Substitutions in a minibinder against Paenibacillus signal peptidase I

The target was signal peptidase I from Paenibacillus.

Target sequence: MPYILILFMLLVSGIGDHSAYKHYIADGPSMEPTISAGERLTVDTQYYSNHDFERGDLIVFNEPSEDVTFIKRIVGLPGERIKLAGNVLYINGAPLKETYLQDPADPDSPNGDMEEMKIPENSVFVLGDNRGDSVDSRMLGAIPEDQIIGKVAQNWHP

Starting binder sequence: MSDEERARAVYEALERRGEALLLYMERRGIRPEDAARFVTPEEVERMTLSELWEVLRAARAAARRR

Co-folded model of the target and the binder:
């Protein structure tokens, strides 16, 4: 299976792959420390045909205007209102405790606030776990469901 | 300061911001001298990640016309 380098954490496996699973190699820093560069990932491409999106899911999606494939974490679900103020993410006005973040946001980082927005009903909002070093929905906007390739499955590390 | 010195200073400032934008530049064929036409090292230090993203997209578009 040919390896396809993934901007900011993930390679997309290539031509003619119609299996339920795709295999990727993460590249870039945006999901550190959750996912390290070089880590091999298995993506369940059929997961969301039988399951709803859940906050905290790690997903792979293709951004067609940049022709790049990304791995990020869902932090906002369809129809929710999302805001980023200070170091706190708010969902429908309530602060979200994000236990997967290892380090507090750098107070000198210019990666500041985001005005409240409503996530479209057919979209999710994604962020990298490495908040200061990630290209994600803050730049890309909400991710339409039809761009989502699948959910990262970690069968050996539950 | 020479064009090369400006490009180096911009690259070093971007490197201090992290790796994500440098990987984007590498993948999209954006050279440091392309970015330096749109931003100074001081601006890189103070701009948000979203603003820098837009600068690099502009630099990519200009570089493709060459």

All structures and binding outcomes here were predictions, and none was tested by experiment.

Step 1. R17K/L49W was predicted to leave the binder less able to bind than the starting design. Binder Arg17, in helix 1, had rested against target Pro110, while Leu49, in helix 5, had grazed the target around Asn111 and Met139. The variant had no reliable placement. Tryptophan may have been too bulky, but the two effects could not be separated.

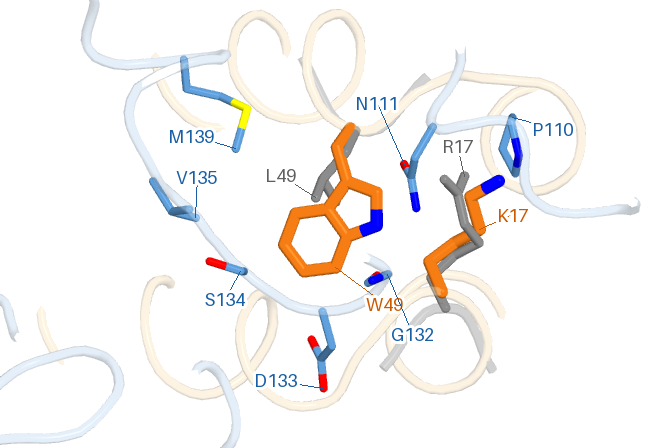
R17K/L49W laid onto the earlier pose near target Pro110, Asn111 and Met139, with old side chains gray, new ones orange and target residues blue. Throughout, dashed lines are the polar contacts of just the one model drawn; the discussion ignores those that don't recur across predictions.

Step 2. The computed outcome of W53F was a less stable complex. Binder Trp53, in helix 5, had covered target Glu66, Val135, Met139 and Leu140. With phenylalanine the docking became uncertain, suggesting that the smaller ring held this largely hydrophobic patch less well. The starting design remained the current lead.

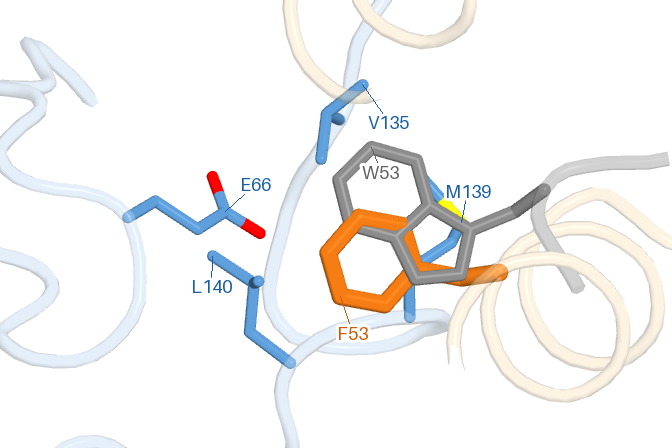
W53F beside target Glu66, Val135, Met139 and Leu140.

Step 3. Per the model, G18N/E19N probably boosted affinity greatly, and it became the current lead. Binder Gly18, in a loop, had only brushed target Asp133. Asn18 hydrogen-bonded to the backbone of target Arg131 and Ser134 and lay against Gly132 and Met139. In helix 2, binder Glu19 had touched target Pro29 and made a backbone hydrogen bond to Asp133. Asn19 paired backbones with target Gly132, and both packed against and hydrogen-bonded to Asp133.

The binder also shifted, bringing its Leu49 and the backbone of its Ser50 onto target Arg138. Short amides plausibly suited the target loop's exposed backbone, and removing a negative charge near Asp133 may have helped, though neither substitution was tested alone.

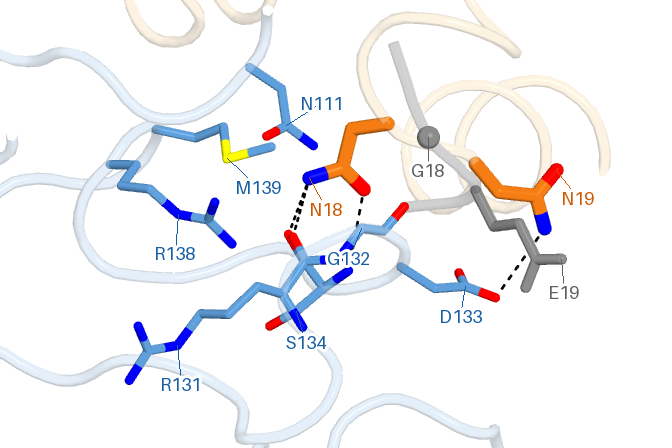
G18N/E19N near target Arg131 to Ser134 and Met139, with the old binder laid onto the new pose.

Step 4. L23I/W53V was expected to bind far more weakly than the current lead. Binder Leu23, in helix 2, had scarcely reached target Pro29, whereas Trp53 had spanned the target patch around Val135 and Leu140. No dependable complex emerged. Loss of the large ring was the likelier cause, though unproven.

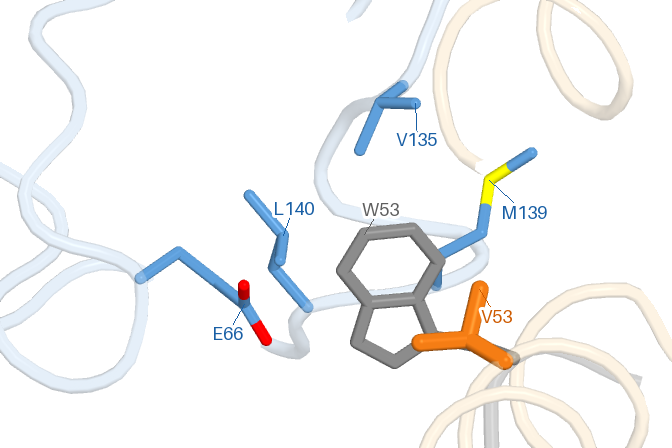
W53V laid onto the earlier pose near target Glu66, Val135, Met139 and Leu140.

Step 5. Carrying R17Y/L49M, the modelled complex appeared far less stable. Binder Arg17 had only skimmed target Pro110 and Asn111, while Leu49 had nestled against target Arg138 and Met139. Methionine preserved hydrophobicity, yet the variant could not be placed reliably, leaving no new contacts to explain the drop.

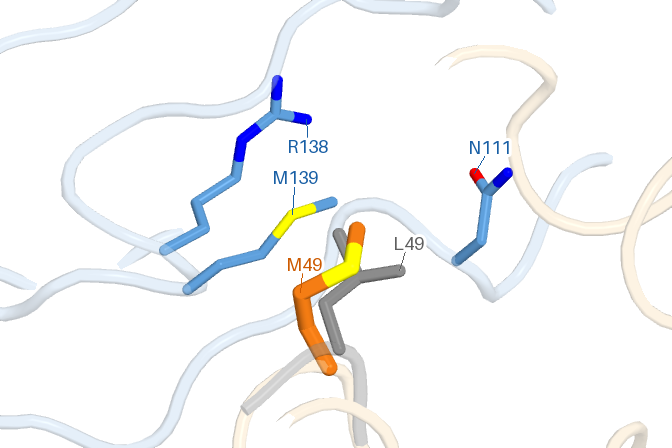
L49M beside target Asn111, Arg138 and Met139.

Step 6. L23R was predicted to leave the binder better able to bind, and it joined the current lead. Where leucine had hardly met target Pro29, binder Arg23 packed against Pro29 and Asp133 and formed a salt bridge with the latter. Its reach and positive charge apparently outweighed the loss of binder Asn19's hydrogen bond to the same aspartate.

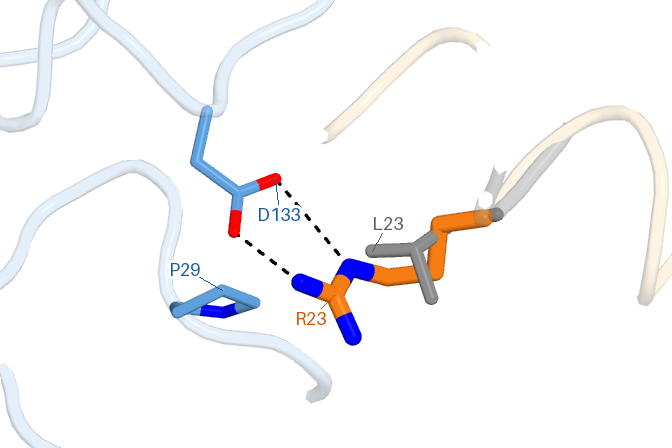
L23R beside target Pro29 and Asp133.

Step 7. The computed outcome of R17V/N18S was a greatly destabilized complex, with no convincing arrangement. Binder Arg17 had been peripheral, but Asn18 had bonded to the backbone of target Arg131 and Ser134. Serine may have been too short to do the same, although valine, a poor helix former, could also have contributed.

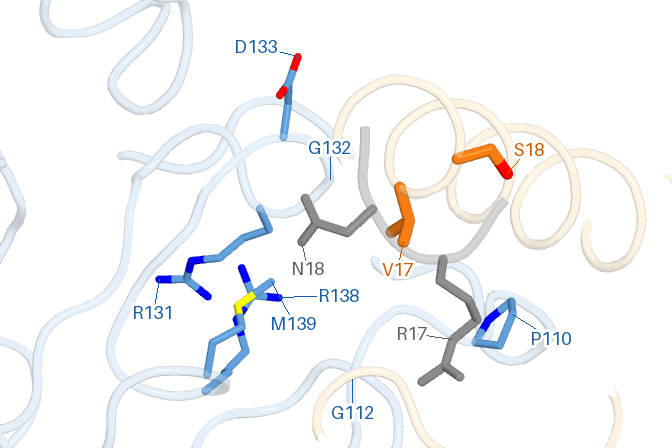
R17V/N18S laid onto the earlier pose near target Pro110, Arg131 and Met139.

Step 8. Per the model, S50R/W53F probably left affinity about the same, and it was not kept. Binder Arg50, in helix 5, retained serine's backbone bond to target Arg138, and Phe53 met the same target residues as tryptophan. Binder Asn18 added contacts with target Gly132 and Asp133. Phenylalanine was thus tolerated here, unlike in step 2, perhaps because Arg50 or the earlier gains supported it.

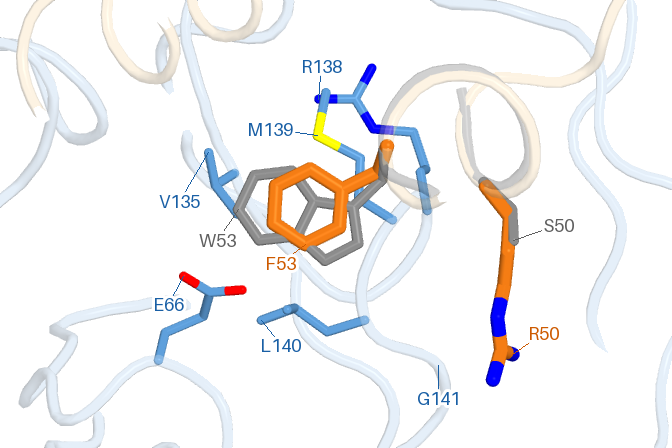
S50R/W53F beside target Glu66, Val135 and Arg138 to Leu140.

Step 9. E45D/S50G was expected to bind on par with the current lead, which stayed unchanged. Binder position 45, in helix 4, made no lasting target contact with either acid. Gly50 kept the backbone bond to target Arg138, an interaction needing no side chain, and binder Asn18 gained packing against target Gly132.

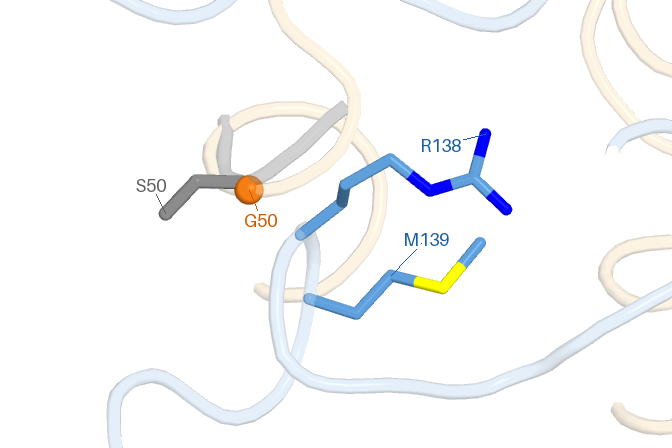
S50G beside target Arg138 and Met139.

Step 10. Carrying R17W/L49D, the modelled complex appeared far less stable and lacked a trustworthy pose. Aspartate put a charge where binder Leu49 had packed against target Arg138 and Met139, and shielding it from water may have been costly despite the nearby arginine. The bulky tryptophan near target Pro110 was another possible cause.

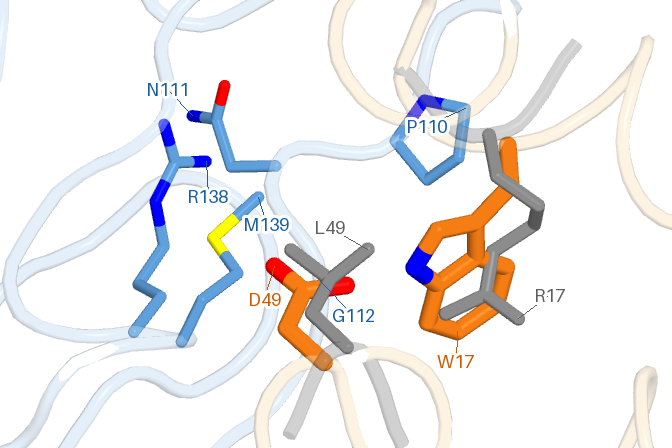
R17W/L49D beside target Pro110, Asn111, Arg138 and Met139.

Step 11. Y24M/L49V was predicted to leave the binder much less able to bind, and its placement became uncertain. Binder Tyr24, in helix 2, had leaned on target Glu66 and hydrogen-bonded to it. Methionine lacked that hydroxyl, and valine had less reach than leucine toward target Arg138 and Met139. Either loss could have mattered.

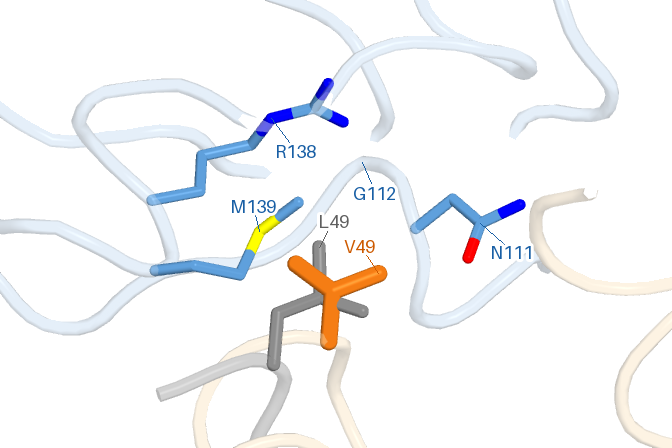
L49V beside target Asn111, Arg138 and Met139.

Step 12. The computed outcome of R23Y/R60Q was a destabilized complex. Binder Arg23 had formed a salt bridge with target Asp133, as had Arg60, in helix 5, with target Glu66. Neither replacement held a steady contact, and the bridge from binder Arg27 to target Asp27 also disappeared. This suggested that positive charge was useful opposite these acids.

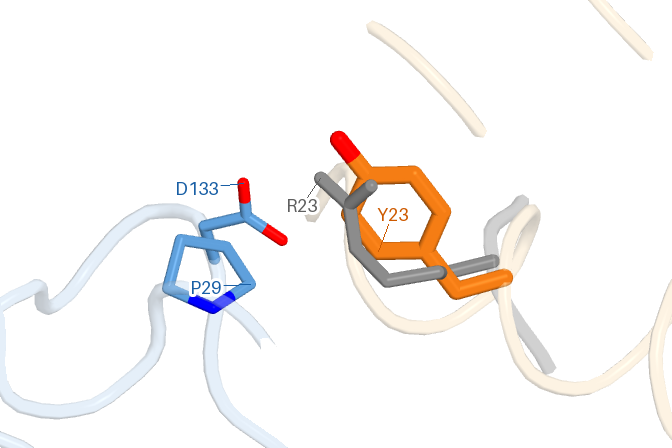
R23Y beside target Pro29 and Asp133.

Step 13. Per the model, A20N/R28L probably lowered affinity sharply. In helix 2, binder Asn20 kept alanine's contacts with target Asp133 but not Ser134. Binder Leu28 touched target Glu66 without arginine's salt bridge or hydrogen bond to its backbone. The pose moved, and although binder Arg17 and Asn19 gained hydrogen bonds to target Asn111 and Asp133 respectively, Asn18 lost its bond to target Arg131 and Asn19 its pairing with target Gly132. A disturbed hold on both the loop and Glu66 plausibly explained the result.

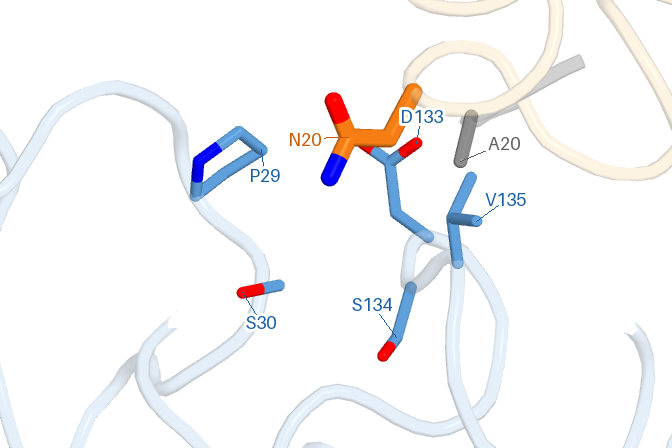
A20N beside target Pro29, Asp133 and Ser134.

Step 14. N18V/S50W was expected to bind far more weakly than the current lead, and no credible docking emerged. Valine could not reproduce binder Asn18's side-chain hydrogen bonds to the target loop. Tryptophan may also have crowded the spot where binder Ser50 had paired with target Arg138.

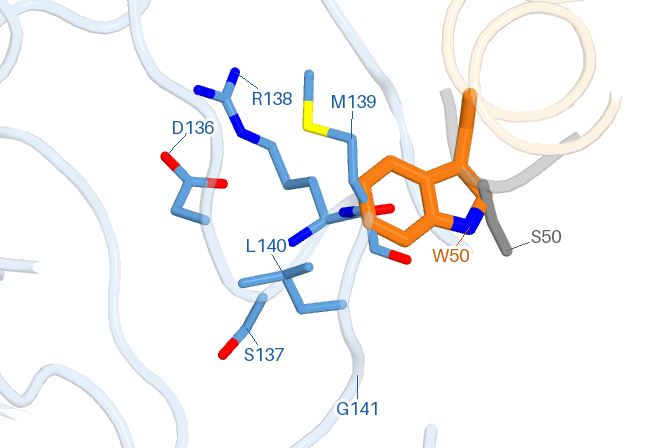
S50W laid onto the earlier pose near target Asp136 to Gly141.

Step 15. Carrying L49P, the modelled complex appeared far less stable, with no well-defined binding mode. This substitution isolated binder position 49 as sensitive. Proline may have removed leucine's packing against target Arg138 and Met139, distorted the backbone of helix 5, or both.

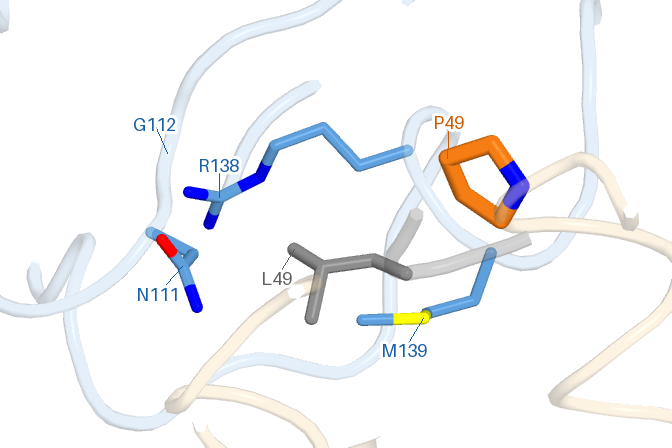
L49P beside target Asn111, Arg138 and Met139.

Step 16. L21F/S50R was predicted to leave the binder better able to bind, and both substitutions entered the current lead. Binder Phe21, in helix 2, lay against target Met139 as leucine had. Arg50 lost serine's backbone bond to target Arg138 and only skirted that region. Binder Arg17 gained a backbone hydrogen bond to target Asn111, against which Leu49 now packed as well. Aromatic rings often pair well with methionine, so Phe21 may have helped, but its share was not isolated.

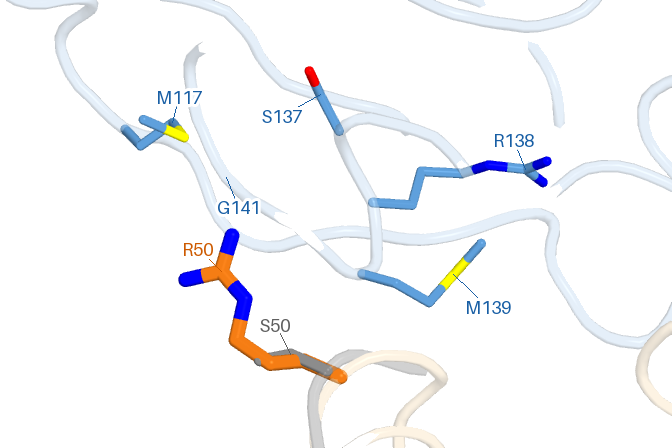
S50R beside target Met117, Ser137, Arg138, Met139 and Gly141.

Step 17. The computed outcome of N18A/R57Y was a greatly destabilized complex that could not be positioned with confidence. Binder Asn18 had hydrogen-bonded to the backbone of target Ser134, and Arg57, in helix 5, had formed a salt bridge with target Glu66. The new side chains could supply neither interaction, so both may have contributed.

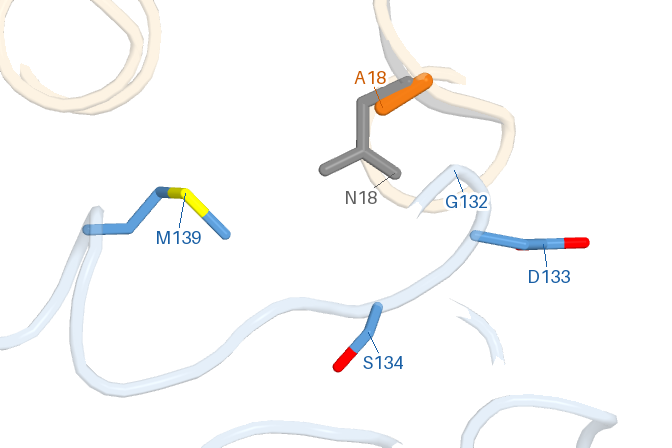
N18A laid onto the earlier pose near target Gly132 to Ser134 and Met139.

The best design overall came from step 16 and carried G18N/E19N/L21F/L23R/S50R. Its interface was confidently modelled, and its predicted binding was far better than that of the starting design.

Final sequence: MSDEERARAVYEALERRNNAFLRYMERRGIRPEDAARFVTPEEVERMTLRELWEVLRAARAAARRR

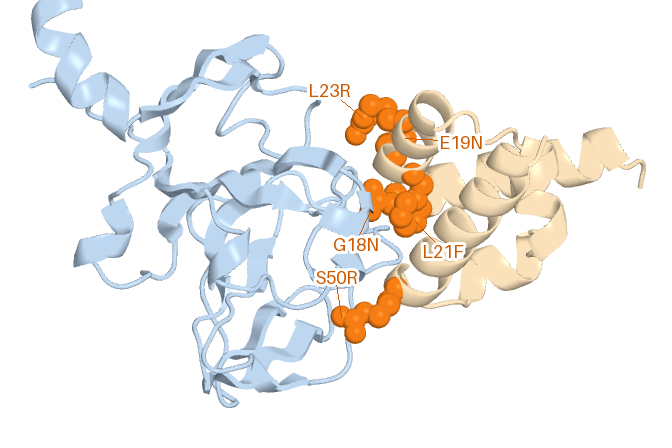
The final complex, with the target pale blue, the binder pale orange and side chains that differ from the start as orange spheres.

The predictions favored a binder that gripped the target loop from Gly132 to Ser134, using asparagines at binder positions 18 and 19, a small Ala20, and Arg23 opposite target Asp133. They favored hydrophobic cover around target Met139 from binder Phe21, Leu49 and an aromatic residue at 53, with tryptophan the safer choice. Binder Tyr24, Arg28, Arg57 and Arg60 supplied hydrogen bonding and positive charge around target Glu66, and Arg27 paired with target Asp27. Binder positions 45 and 50 allowed some variation.

The predictions argued against replacing binder Asn18 or Leu49, shrinking position 53 to valine, or removing the arginines that faced target acids. Every variant that replaced binder Arg17 also fared worse, but each altered position 18 or 49 too. Apart from L49P and the context-dependent W53F, the unfavorable results all came from paired substitutions, so blame for any one position remained an inference.